# Computational notebook: nanobody mutations against a DUF3634 family protein

Target, a DUF3634 family protein from Puniceicoccales: MKIASTIRRFLPGTAFVIEIRQGEIRQHSSQKIPSPFLSTLKDKLESEAIESGAIYGVRQSNNITLAFSKEIPKNMRQPLLNTWHIHKQKFR

Starting nanobody, numbered sequentially along the chain: QVQLVESGGGLVQAGGSLKVSCAASGRTISTDTMAWFRQAPGKEREFVSGINGNGITWYADSVKGRFTISRDNTKNTVSLQMDSLKPEDTAVYYCAADDDRDSYSTEPEDYDYWGQGTQVTVSS

Predicted complex (target, then binder):
Amino acid sequence: MKIASTIRRFLPGTAFVIEIRQGEIRQHSSQKIPSPFLSTLKDKLESEAIESGAIYGVRQSNNITLAFSKEIPKNMRQPLLNTWHIHKQKFR
Amino acid sequence: QVQLVESGGGLVQAGGSLKVSCAASGRTISTDTMAWFRQAPGKEREFVSGINGNGITWYADSVKGRFTISRDNTKNTVSLQMDSLKPEDTAVYYCAADDDRDSYSTEPEDYDYWGQGTQVTVSS
């Protein structure tokens, strides 16, 4: 299993990394990630039995856009983006 | 059947500029995650820059601020503008593609298609 997420949090433009290891979340973030987003993420990870992967919050102009490691199923990604959009104003 | 073909490599003086381009055939890359990697003699292939289908760009620390990745969907190409070149940038530059739209990977294993490479040589 490749280790990619920790190095990326030092790149300019990365606001947070949410690592999934053995089904457990580990977050590296400059600010508090909104609890409703994390709760939705945890529910989806359990439902899809995702054991590893990463979700990145990347600063793009005045916005934060999500990106995903390959372990995050494609059908999970747009719903996570939608949930992020709802709560992103709480992330400063 | 899928081909990525790099072009634009060459010899340039330190401090100079060069643009390398990657043209894709057999596959539309407009929503792919695309990346440039490079390999210098005796070294491991290393990540240089990426652009995904959502327009996120990212760079290795060693090139940030000097290199700019861009995509031209009308030409089915991705390009890397390289400014303020240093001898340390001397390498074969490879274009790579991943059909995943919203990836953010620096790992070669995450890319399915590769070009043959183009040599960039920066002399002091």
């Amino acid at each position: 299993m490749k280790i990619a997420s920790t190095i990326r949090r030092f790149l300019p433009g990365t606001a947070f990394v949410i690592e999934i290891r053995q089904g457990e979340i580990r977050q590296h973030s400059s600010q508090k990630i909104p609890s409703p987003f994390l709760s939705t993420l945890k529910d989806k990870l359990e439902s899809e039995a995702i054991e590893s992967g990463a979700i990145y919050g990347v600063r793009q102009s005045n916005n934060i856009t999500l990106a995903f490691s390959k372990e995050i199923p494609k059908n999970m990604r747009q719903p996570l983006l939608n949930t992020w959009h709802i709560h992103k104003q709480k992330f400063r | 059947q899928v081909q990525l073909v790099e072009s634009g490599g060459g010899l340039v003086q330190a401090g100079g500029s060069l643009k390398v381009s990657c043209a894709a055939s057999g596959r539309t890359i407009s929503t792919d995650t695309m990346a440039w990697f490079r390999q210098a003699p005796g070294k491991e292939r290393e990540f240089v820059s990426g652009i995904n289908g959502n327009g996120i760009t990212w760079y290795a620390d060693s090139v940030k601020g000097r290199f700019t990745i861009s995509r031209d969907n009308t030409k089915n190409t991705v390009s890397l503008q390289m400014d303020s070149l240093k001898p340390e940038d001397t390498a074969v530059y490879y274009c790579a593609a991943d059909d995943d739209r919203d990836s953010y990977s620096t790992e070669p294993e995450d890319y399915d298609y590769w070009g043959q490479g183009t040599q960039v040589t920066v002399s002091s």

All structures and binding effects described here are computed predictions, not measurements.

## Step 1: Trp58 to Phe and Asp100 to Asn

The first step paired Trp58 to Phe in CDR2 with Asp100 to Asn in CDR3. Predicted binding was improved over the starting design, and both mutations were carried forward.

Trp58 had made no lasting contact with the target, whereas Phe58 packed against target Leu11. Asp100 had formed a salt bridge with target Arg77. Asn100 gave up that charge pairing but hydrogen-bonded to Arg77 and to the backbone of target Phe68, and it also packed against target Lys70. Elsewhere, the binder's Asp61 now packed on target Pro12 and its Tyr104 on target Thr14. The gain probably reflects these added contacts, but the pair was tested together, so neither mutation can claim it.

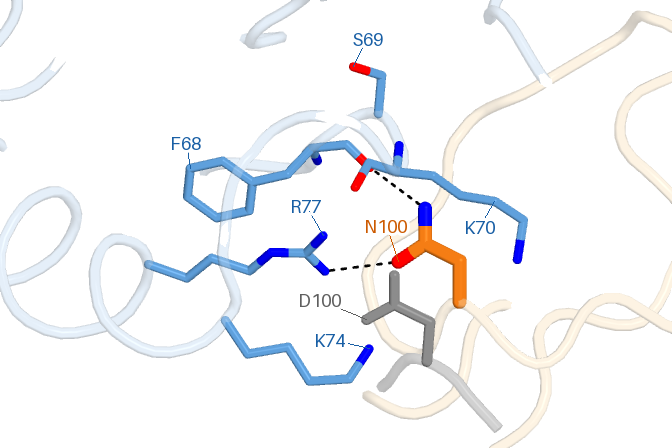
Close-up of Asp100 to Asn, with the old side chain in gray, the new one in orange and target residues, including Phe68, Lys70 and Arg77, in blue. In every panel, a dashed line is a polar contact in that particular model; a bond that most other predictions lack is treated as absent in the text.

## Step 2: Glu107 to Trp and Asp112 to Glu

Two CDR3 mutations came next: Glu107 to Trp and Asp112 to Glu. Predicted binding was greatly reduced, so the best design so far stayed in place.

Before the change, Glu107 had no lasting target contact and Asp112 only grazed target Lys70. With both replaced, the modelling no longer settled on a reliable placement of the nanobody. Asp112 to Glu kept the negative charge, so the bulky, aromatic Trp107 may have been the harder change to accommodate, but the two were never separated.

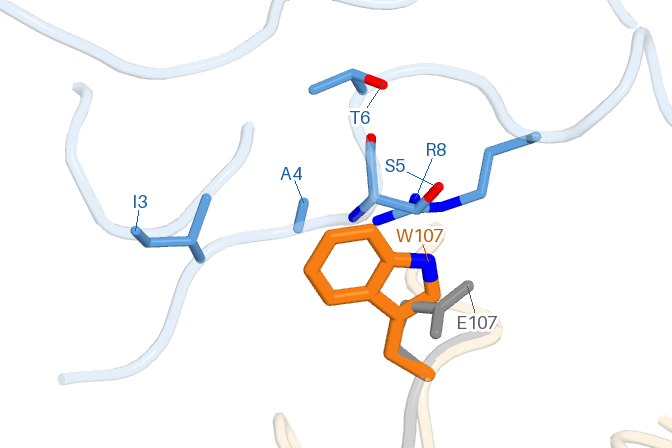
Close-up of Glu107 to Trp, the variant laid onto the earlier design's pose, with target residues including Thr6 and Arg8.

## Step 3: Ile56 to Tyr

Ile56, in CDR2, was replaced by Tyr. This mutation left predicted binding far weaker, and it was not kept.

Ile56 had packed against target Thr65, a strand residue. Tyr56 is larger and carries a polar hydroxyl, and the variant gave no dependable docked position. A likely reason is that this spot suits a compact, greasy side chain better than a bulky aromatic one.

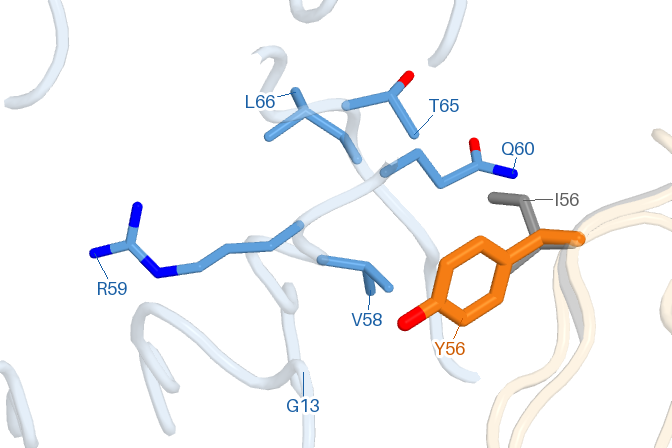
Close-up of Ile56 to Tyr, the variant laid onto the earlier design's pose, with target residues including Val58, Gln60 and Thr65.

## Step 4: Asp99 to Gln and Asn100 to Ser

Here Asp99 to Gln was combined with Asn100 to Ser, two neighbours in CDR3. The outcome was a large drop in predicted binding, and Asp99 and Asn100 were retained.

Asp99 had been forming a salt bridge with target Lys70. Asn100 had been reaching the backbone of target Phe68 and the side chain of target Arg77 through hydrogen bonds, while packing on Lys70. Gln99 has no charge to pair with a lysine, and Ser100 is shorter than Asn. Either loss could have contributed to the absence of a trustworthy pose; the step does not say which mattered more.

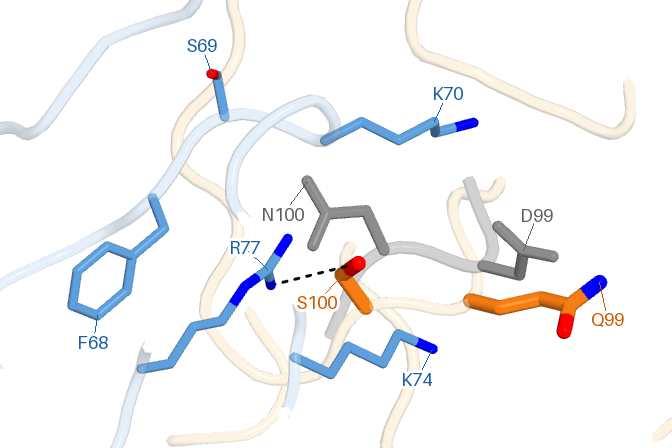
Close-up of Asn100 to Ser and Asp99 to Gln, with target residues including Phe68, Lys70, Lys74 and Arg77.

## Step 5: Asp110 to Leu

Asp110, late in CDR3, became Leu. Predicted binding was again greatly reduced, leaving the best design so far unchanged.

The contact at stake looked small: Asp110 only skimmed target Lys70. Still, Leu110 removed a negative charge from a binder loop facing a target surface with several positive residues, which may be why the modelled complex lost its defined placement. The slight contact alone would not have foretold so large an effect.

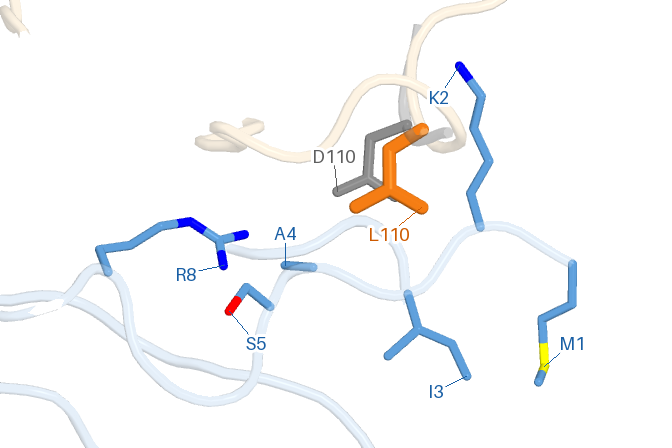
Close-up of Asp110 to Leu, the variant laid onto the earlier design's pose, with target residues including Lys2 and Arg8.

## Step 6: Thr106 to Ser

The mutation was Thr106 to Ser, a small trim within CDR3. Predicted binding was improved, and Ser106 joined the best design so far.

Thr106 had packed against target Leu11, and Ser106 still did. The visible difference lay elsewhere, where the binder's Asp112 now formed a salt bridge with target Lys70. The smaller serine may have let the loop settle slightly differently, though that link is only an inference.

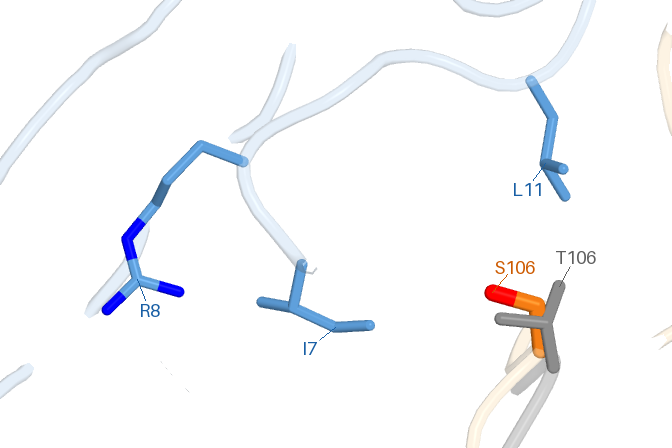
Close-up of Thr106 to Ser, with target residues Ile7, Arg8 and Leu11.

## Step 7: Glu107 to Arg

Glu107 was revisited, this time as Arg, which reverses the side chain's charge. The result was improved predicted binding, and Arg107 was carried forward.

Neither Glu107 nor Arg107 showed a lasting contact with the target in this comparison. The contacts therefore do not explain the gain, and adding positive charge is not an obvious benefit beside a target region that itself contains Arg8.

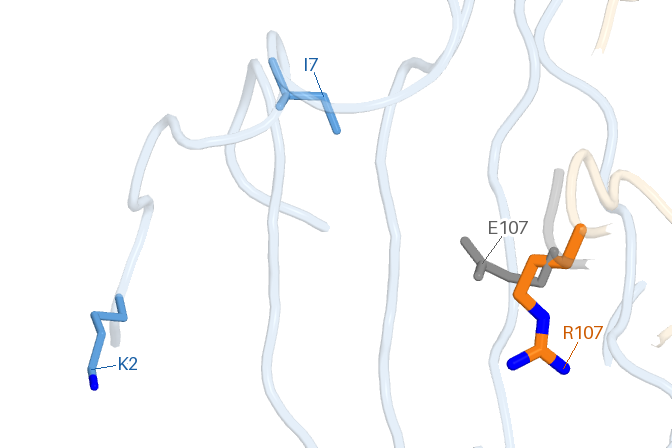
Close-up of Glu107 to Arg, with target residues Lys2 and Ile7.

## Step 8: Ser103 to Gly

Ser103 to Gly removed a small polar side chain from the middle of CDR3. Predicted binding was improved once more, and Gly103 was kept.

Both versions only brushed target Ala67 and Phe68, so no new contact accounts for the result. Glycine gives a backbone more freedom, which might have helped the loop adapt between its contacting neighbours, Asp102 and Tyr104.

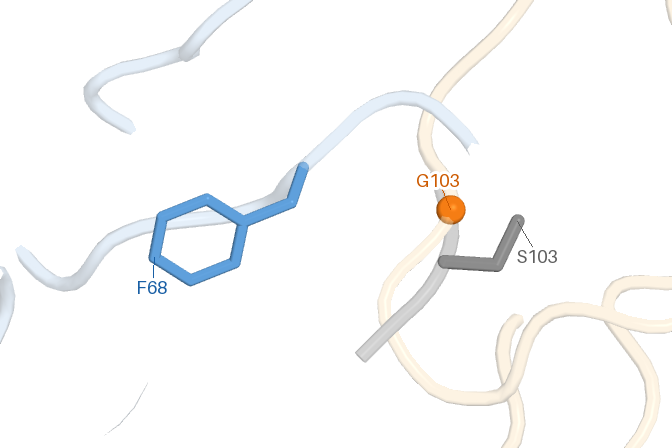
Close-up of Ser103 to Gly, with target residue Phe68.

## Step 9: Pro108 to Ser

In this step Pro108, also in CDR3, was changed to Ser. Predicted binding was essentially unchanged, and the best design so far kept its proline.

Neither residue made a lasting contact with the target. That fits the flat outcome: swapping a rigid proline for a small polar serine appeared to be tolerated here.

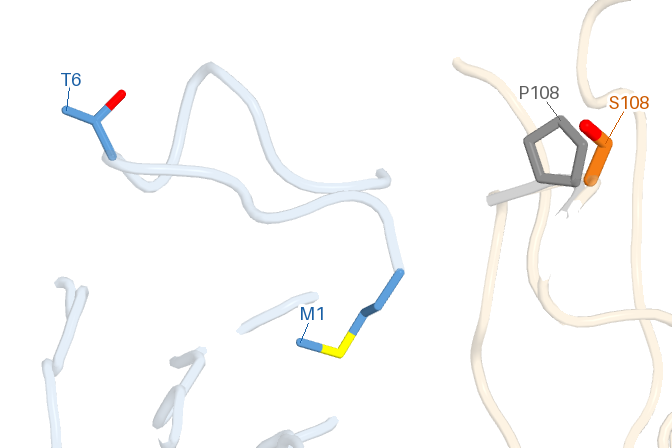
Close-up of Pro108 to Ser, with target residues Met1 and Thr6.

## Step 10: Ser105 to Arg

Ser105 to Arg placed a long, positively charged side chain next to Tyr104. Predicted binding fell sharply, and the mutation was dropped.

Ser105 had made no lasting target contact of its own, yet the Arg105 variant had no convincing docked arrangement. The added size may have disturbed this part of CDR3, although the lack of contacts at Ser105 leaves the cause uncertain.

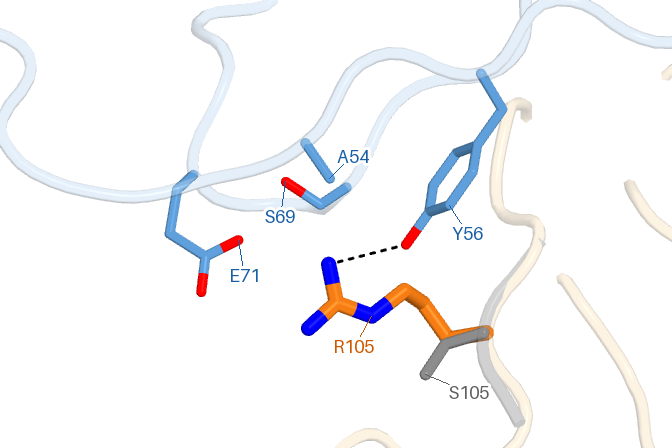
Close-up of Ser105 to Arg, with target residues including Tyr56, Ser69 and Glu71.

## Step 11: Phe58 to Leu and Arg107 to Gln

This step joined Phe58 to Leu in CDR2 with Arg107 to Gln in CDR3. Predicted binding was reduced by a wide margin, so Phe58 and Arg107 both stayed.

In the best design so far, Phe58 packed on target Leu11, while Arg107 now lay across target Thr6, Ile7 and Arg8 despite its like charge near Arg8. Leu58 made only light contact with Leu11, Pro12 and Thr14, and Gln107 had no lasting contact. The binder's Phe47 and Tyr104 also lost their packing on Leu11, which a new contact from Ile56 to target Thr65 did not offset. Weaker hydrophobic packing around Leu11 is a plausible reason, but the shares of the two mutations remain unknown.

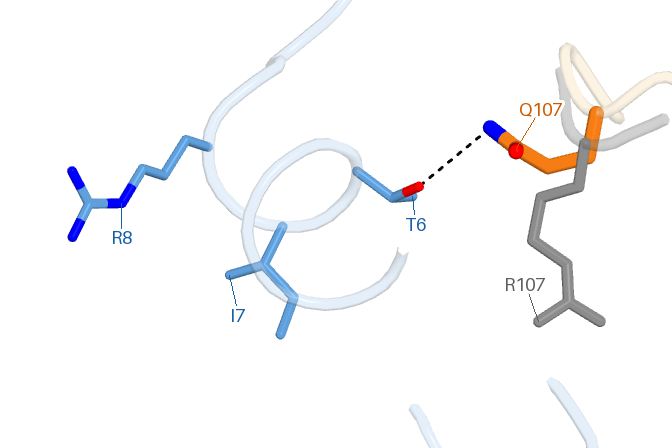
Close-up of Arg107 to Gln, with target residues Thr6, Ile7 and Arg8.

## Step 12: Arg107 to Leu

Arg107 to Leu was tested alone. It left predicted binding about the same, and the best design so far retained Arg107.

Leu107 packed only on target Arg8, giving up Thr6 and Ile7. In compensation, the binder's Asp110 formed a salt bridge with Arg8. These changes may have balanced out, since removing the arginine also removed a like charge near Arg8. At this position, then, a positive charge did not appear essential.

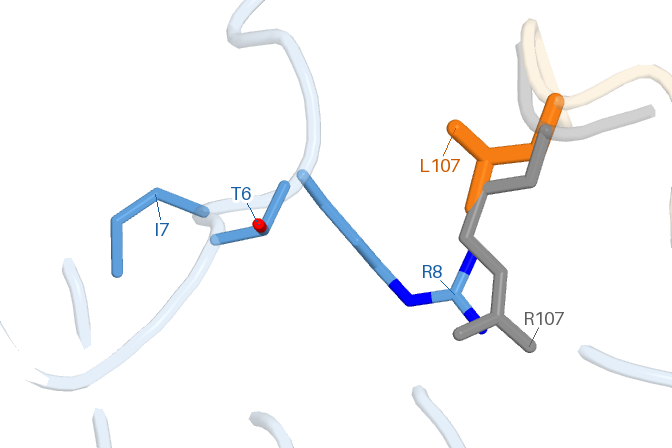
Close-up of Arg107 to Leu, with target residues Thr6, Ile7 and Arg8.

## Step 13: Asp98 to Asn and Tyr104 to Glu

Two CDR3 residues changed together: Asp98 to Asn and Tyr104 to Glu. Predicted binding was much poorer, and neither mutation was adopted.

Asp98 had held a salt bridge with target Lys70. Tyr104 had packed on target Leu11, Thr14, Tyr56, Val58 and Ala67, with a hydrogen bond to Thr14. Asn98 lacks the charge for a salt bridge, and Glu104 puts a charge where an aromatic ring had met a largely hydrophobic patch. Both are plausible reasons for the loss of a reliable pose, but this pairing cannot rank them.

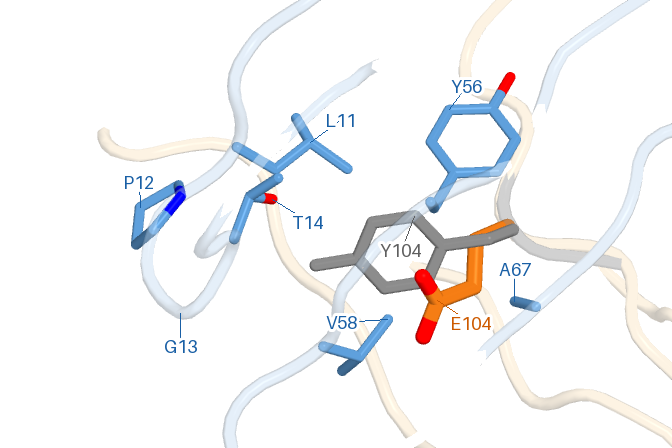
Close-up of Tyr104 to Glu, the variant laid onto the earlier design's pose, with target residues including Leu11, Thr14, Tyr56, Val58 and Ala67.

## Step 14: Ser105 to Ile

Ser105 was changed again, now to Ile. A large reduction in predicted binding followed, and serine was kept.

Ile105 gained no lasting target contact, just as Ser105 had none. The one recorded loss was distant, with the binder's framework residue Lys64 no longer packing on target Pro12. That seems too little to explain the size of the drop. Arg105 had also fared badly, so a small residue may be preferred here, whatever the charge of its replacement.

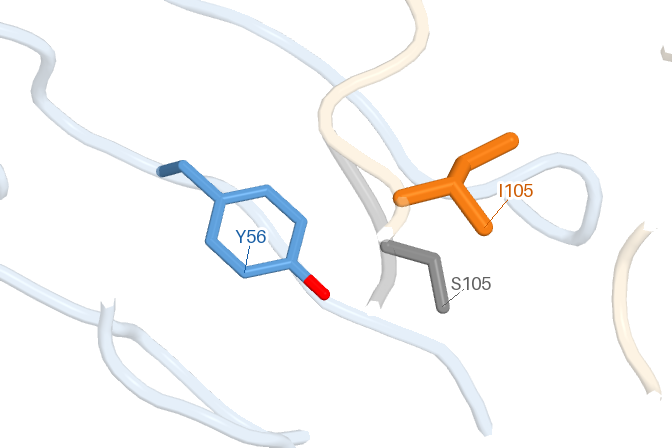
Close-up of Ser105 to Ile, with target residue Tyr56.

## Step 15: Asp99 to Trp and Arg107 to Asn

Asp99 to Trp was paired with Arg107 to Asn, both in CDR3. Predicted binding was heavily reduced, and the best design so far was left as it was.

By this stage Asp99 only lightly touched target Lys70, while Arg107 packed on Thr6, Ile7 and Arg8. The double mutant had no dependable placement. Trp99 replaced a small acidic residue with a bulky neutral one near a lysine, a likely source of trouble, but the shorter Asn107 may also have contributed.

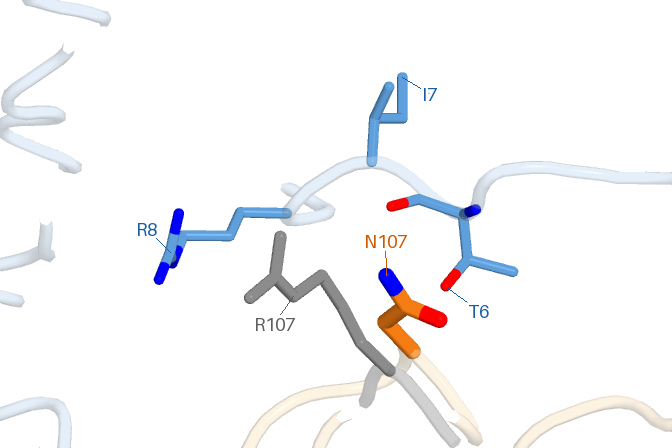
Close-up of Arg107 to Asn, the variant laid onto the earlier design's pose, with target residues Thr6, Ile7 and Arg8.

## Step 16: Asn100 to Asp

Asn100 to Asp restored the starting residue at this position within the otherwise improved design. Predicted binding was strongly reduced, and Asn100 remained.

Asp100 regained a salt bridge with target Arg77 and packed on target Lys74, but it lost the hydrogen bond to the backbone of Phe68 and the packing on Lys70. The whole pose shifted. Ile56 gained packing on target Val58 and Thr65, and the backbone of Asp99 hydrogen-bonded to Lys74, while Phe47 lost Leu11 and both Asp61 and Lys64 lost Pro12. The likely lesson is that one salt bridge did not make up for Asn100's broader set of contacts.

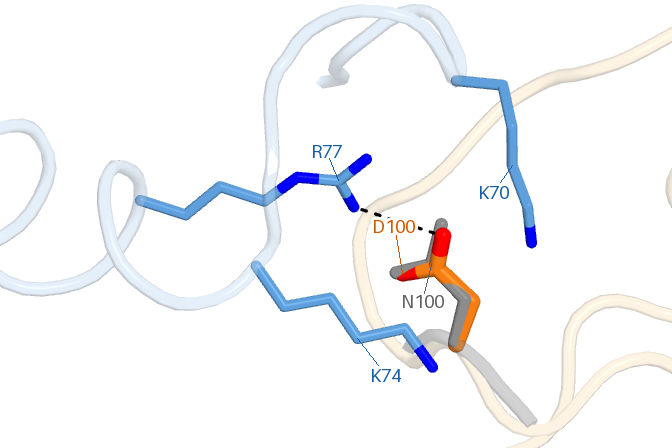
Close-up of Asn100 to Asp, the old binder laid onto the new pose, with target residues Lys70, Lys74 and Arg77.

## Step 17: Tyr104 to Ser

Tyr104 to Ser cut away the aromatic ring at the centre of CDR3. The predicted effect was a severe loss of binding, and Tyr104 was retained.

The tyrosine's packing on Leu11, Thr14, Tyr56, Val58 and Ala67 could not be matched by so small a side chain. Serine is still polar, so polarity alone was evidently not enough, and the variant had no well-defined docked position.

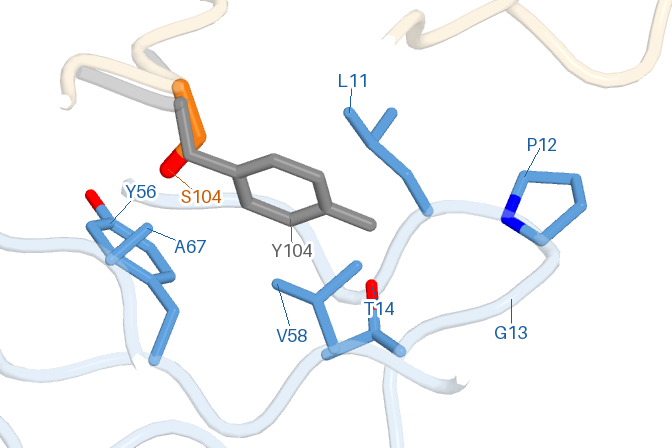
Close-up of Tyr104 to Ser, the variant laid onto the earlier design's pose, with target residues including Leu11, Thr14, Tyr56, Val58 and Ala67.

## Step 18: Tyr104 to Met

Tyr104 to Met kept a sizeable hydrophobic side chain but removed the ring and hydroxyl. Predicted binding was greatly reduced here too, and the mutation was not carried forward.

Met104 still packed on target Tyr56, Val58 and Ala67. It lost the packing on Leu11 and Thr14 as well as the hydrogen bond to Thr14. Partial hydrophobic cover therefore seemed insufficient without the tyrosine's remaining contacts.

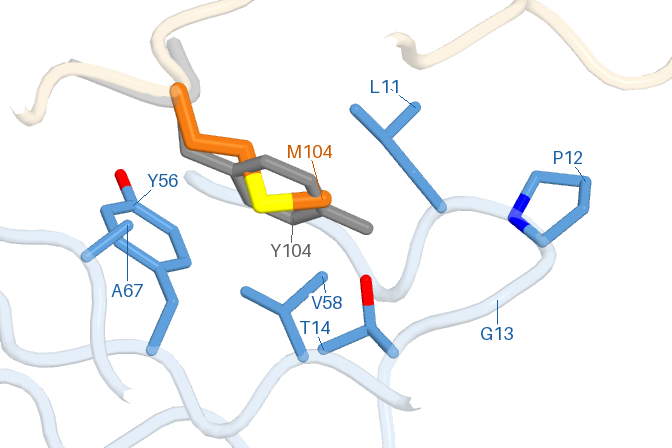
Close-up of Tyr104 to Met, with target residues including Leu11, Thr14, Tyr56, Val58 and Ala67.

## The best design overall

The best design was the one reached at step 8, carrying Trp58 to Phe, Asp100 to Asn, Ser103 to Gly, Thr106 to Ser and Glu107 to Arg. Its predicted binding was greatly improved over the starting nanobody.

Final nanobody: QVQLVESGGGLVQAGGSLKVSCAASGRTISTDTMAWFRQAPGKEREFVSGINGNGITFYADSVKGRFTISRDNTKNTVSLQMDSLKPEDTAVYYCAADDNRDGYSSRPEDYDYWGQGTQVTVSS

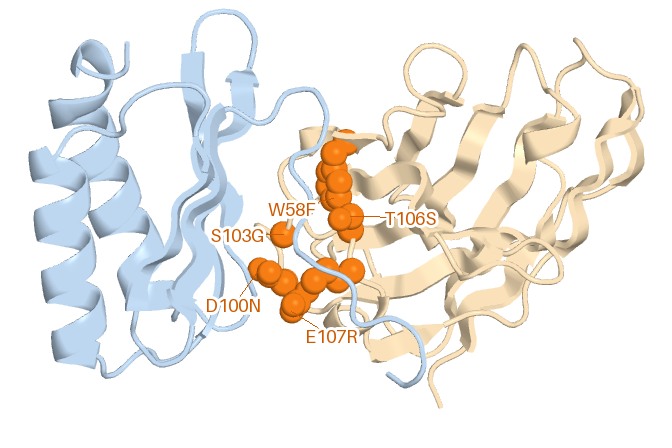
The whole final complex, with the target in pale blue, the binder in pale orange and the side chains that differ from the start as orange spheres.

## What this target wants from a binder

The predictions favor an aromatic, hydrogen-bonding residue at the centre of CDR3. Tyr104 covered Leu11, Thr14, Tyr56, Val58 and Ala67, and both Ser and Met alone were much poorer. Glu also failed, though alongside another mutation.

Close by, the target's Phe68, Lys70 and Arg77 favored Asn at position 100, with Asp clearly worse when tested alone. Acidic residues suited the basic edge of the target: in the final model Asp98 and Asp112 paired with Lys70, and Asp102 with Arg77. Asp110 also appeared worth keeping, despite its slight contact.

Around Leu11 and Pro12, the predictions favor hydrophobic cover from Phe47 and Phe58, supported by Asp61 and Lys64. The case for Phe58 is less certain, because its mutations always came with others. Ile56 was preferred over Tyr.

Small residues were favored at 103, 105 and 106, even where contacts explained little. Position 107 was more permissive: Arg improved on Glu, and Leu matched Arg, while the failures of Trp, Gln and Asn all came in pairs.

What to avoid, on these predictions, is bulk at 105, loss of the tyrosine at 104, and trading Asn100's several contacts for a single salt bridge.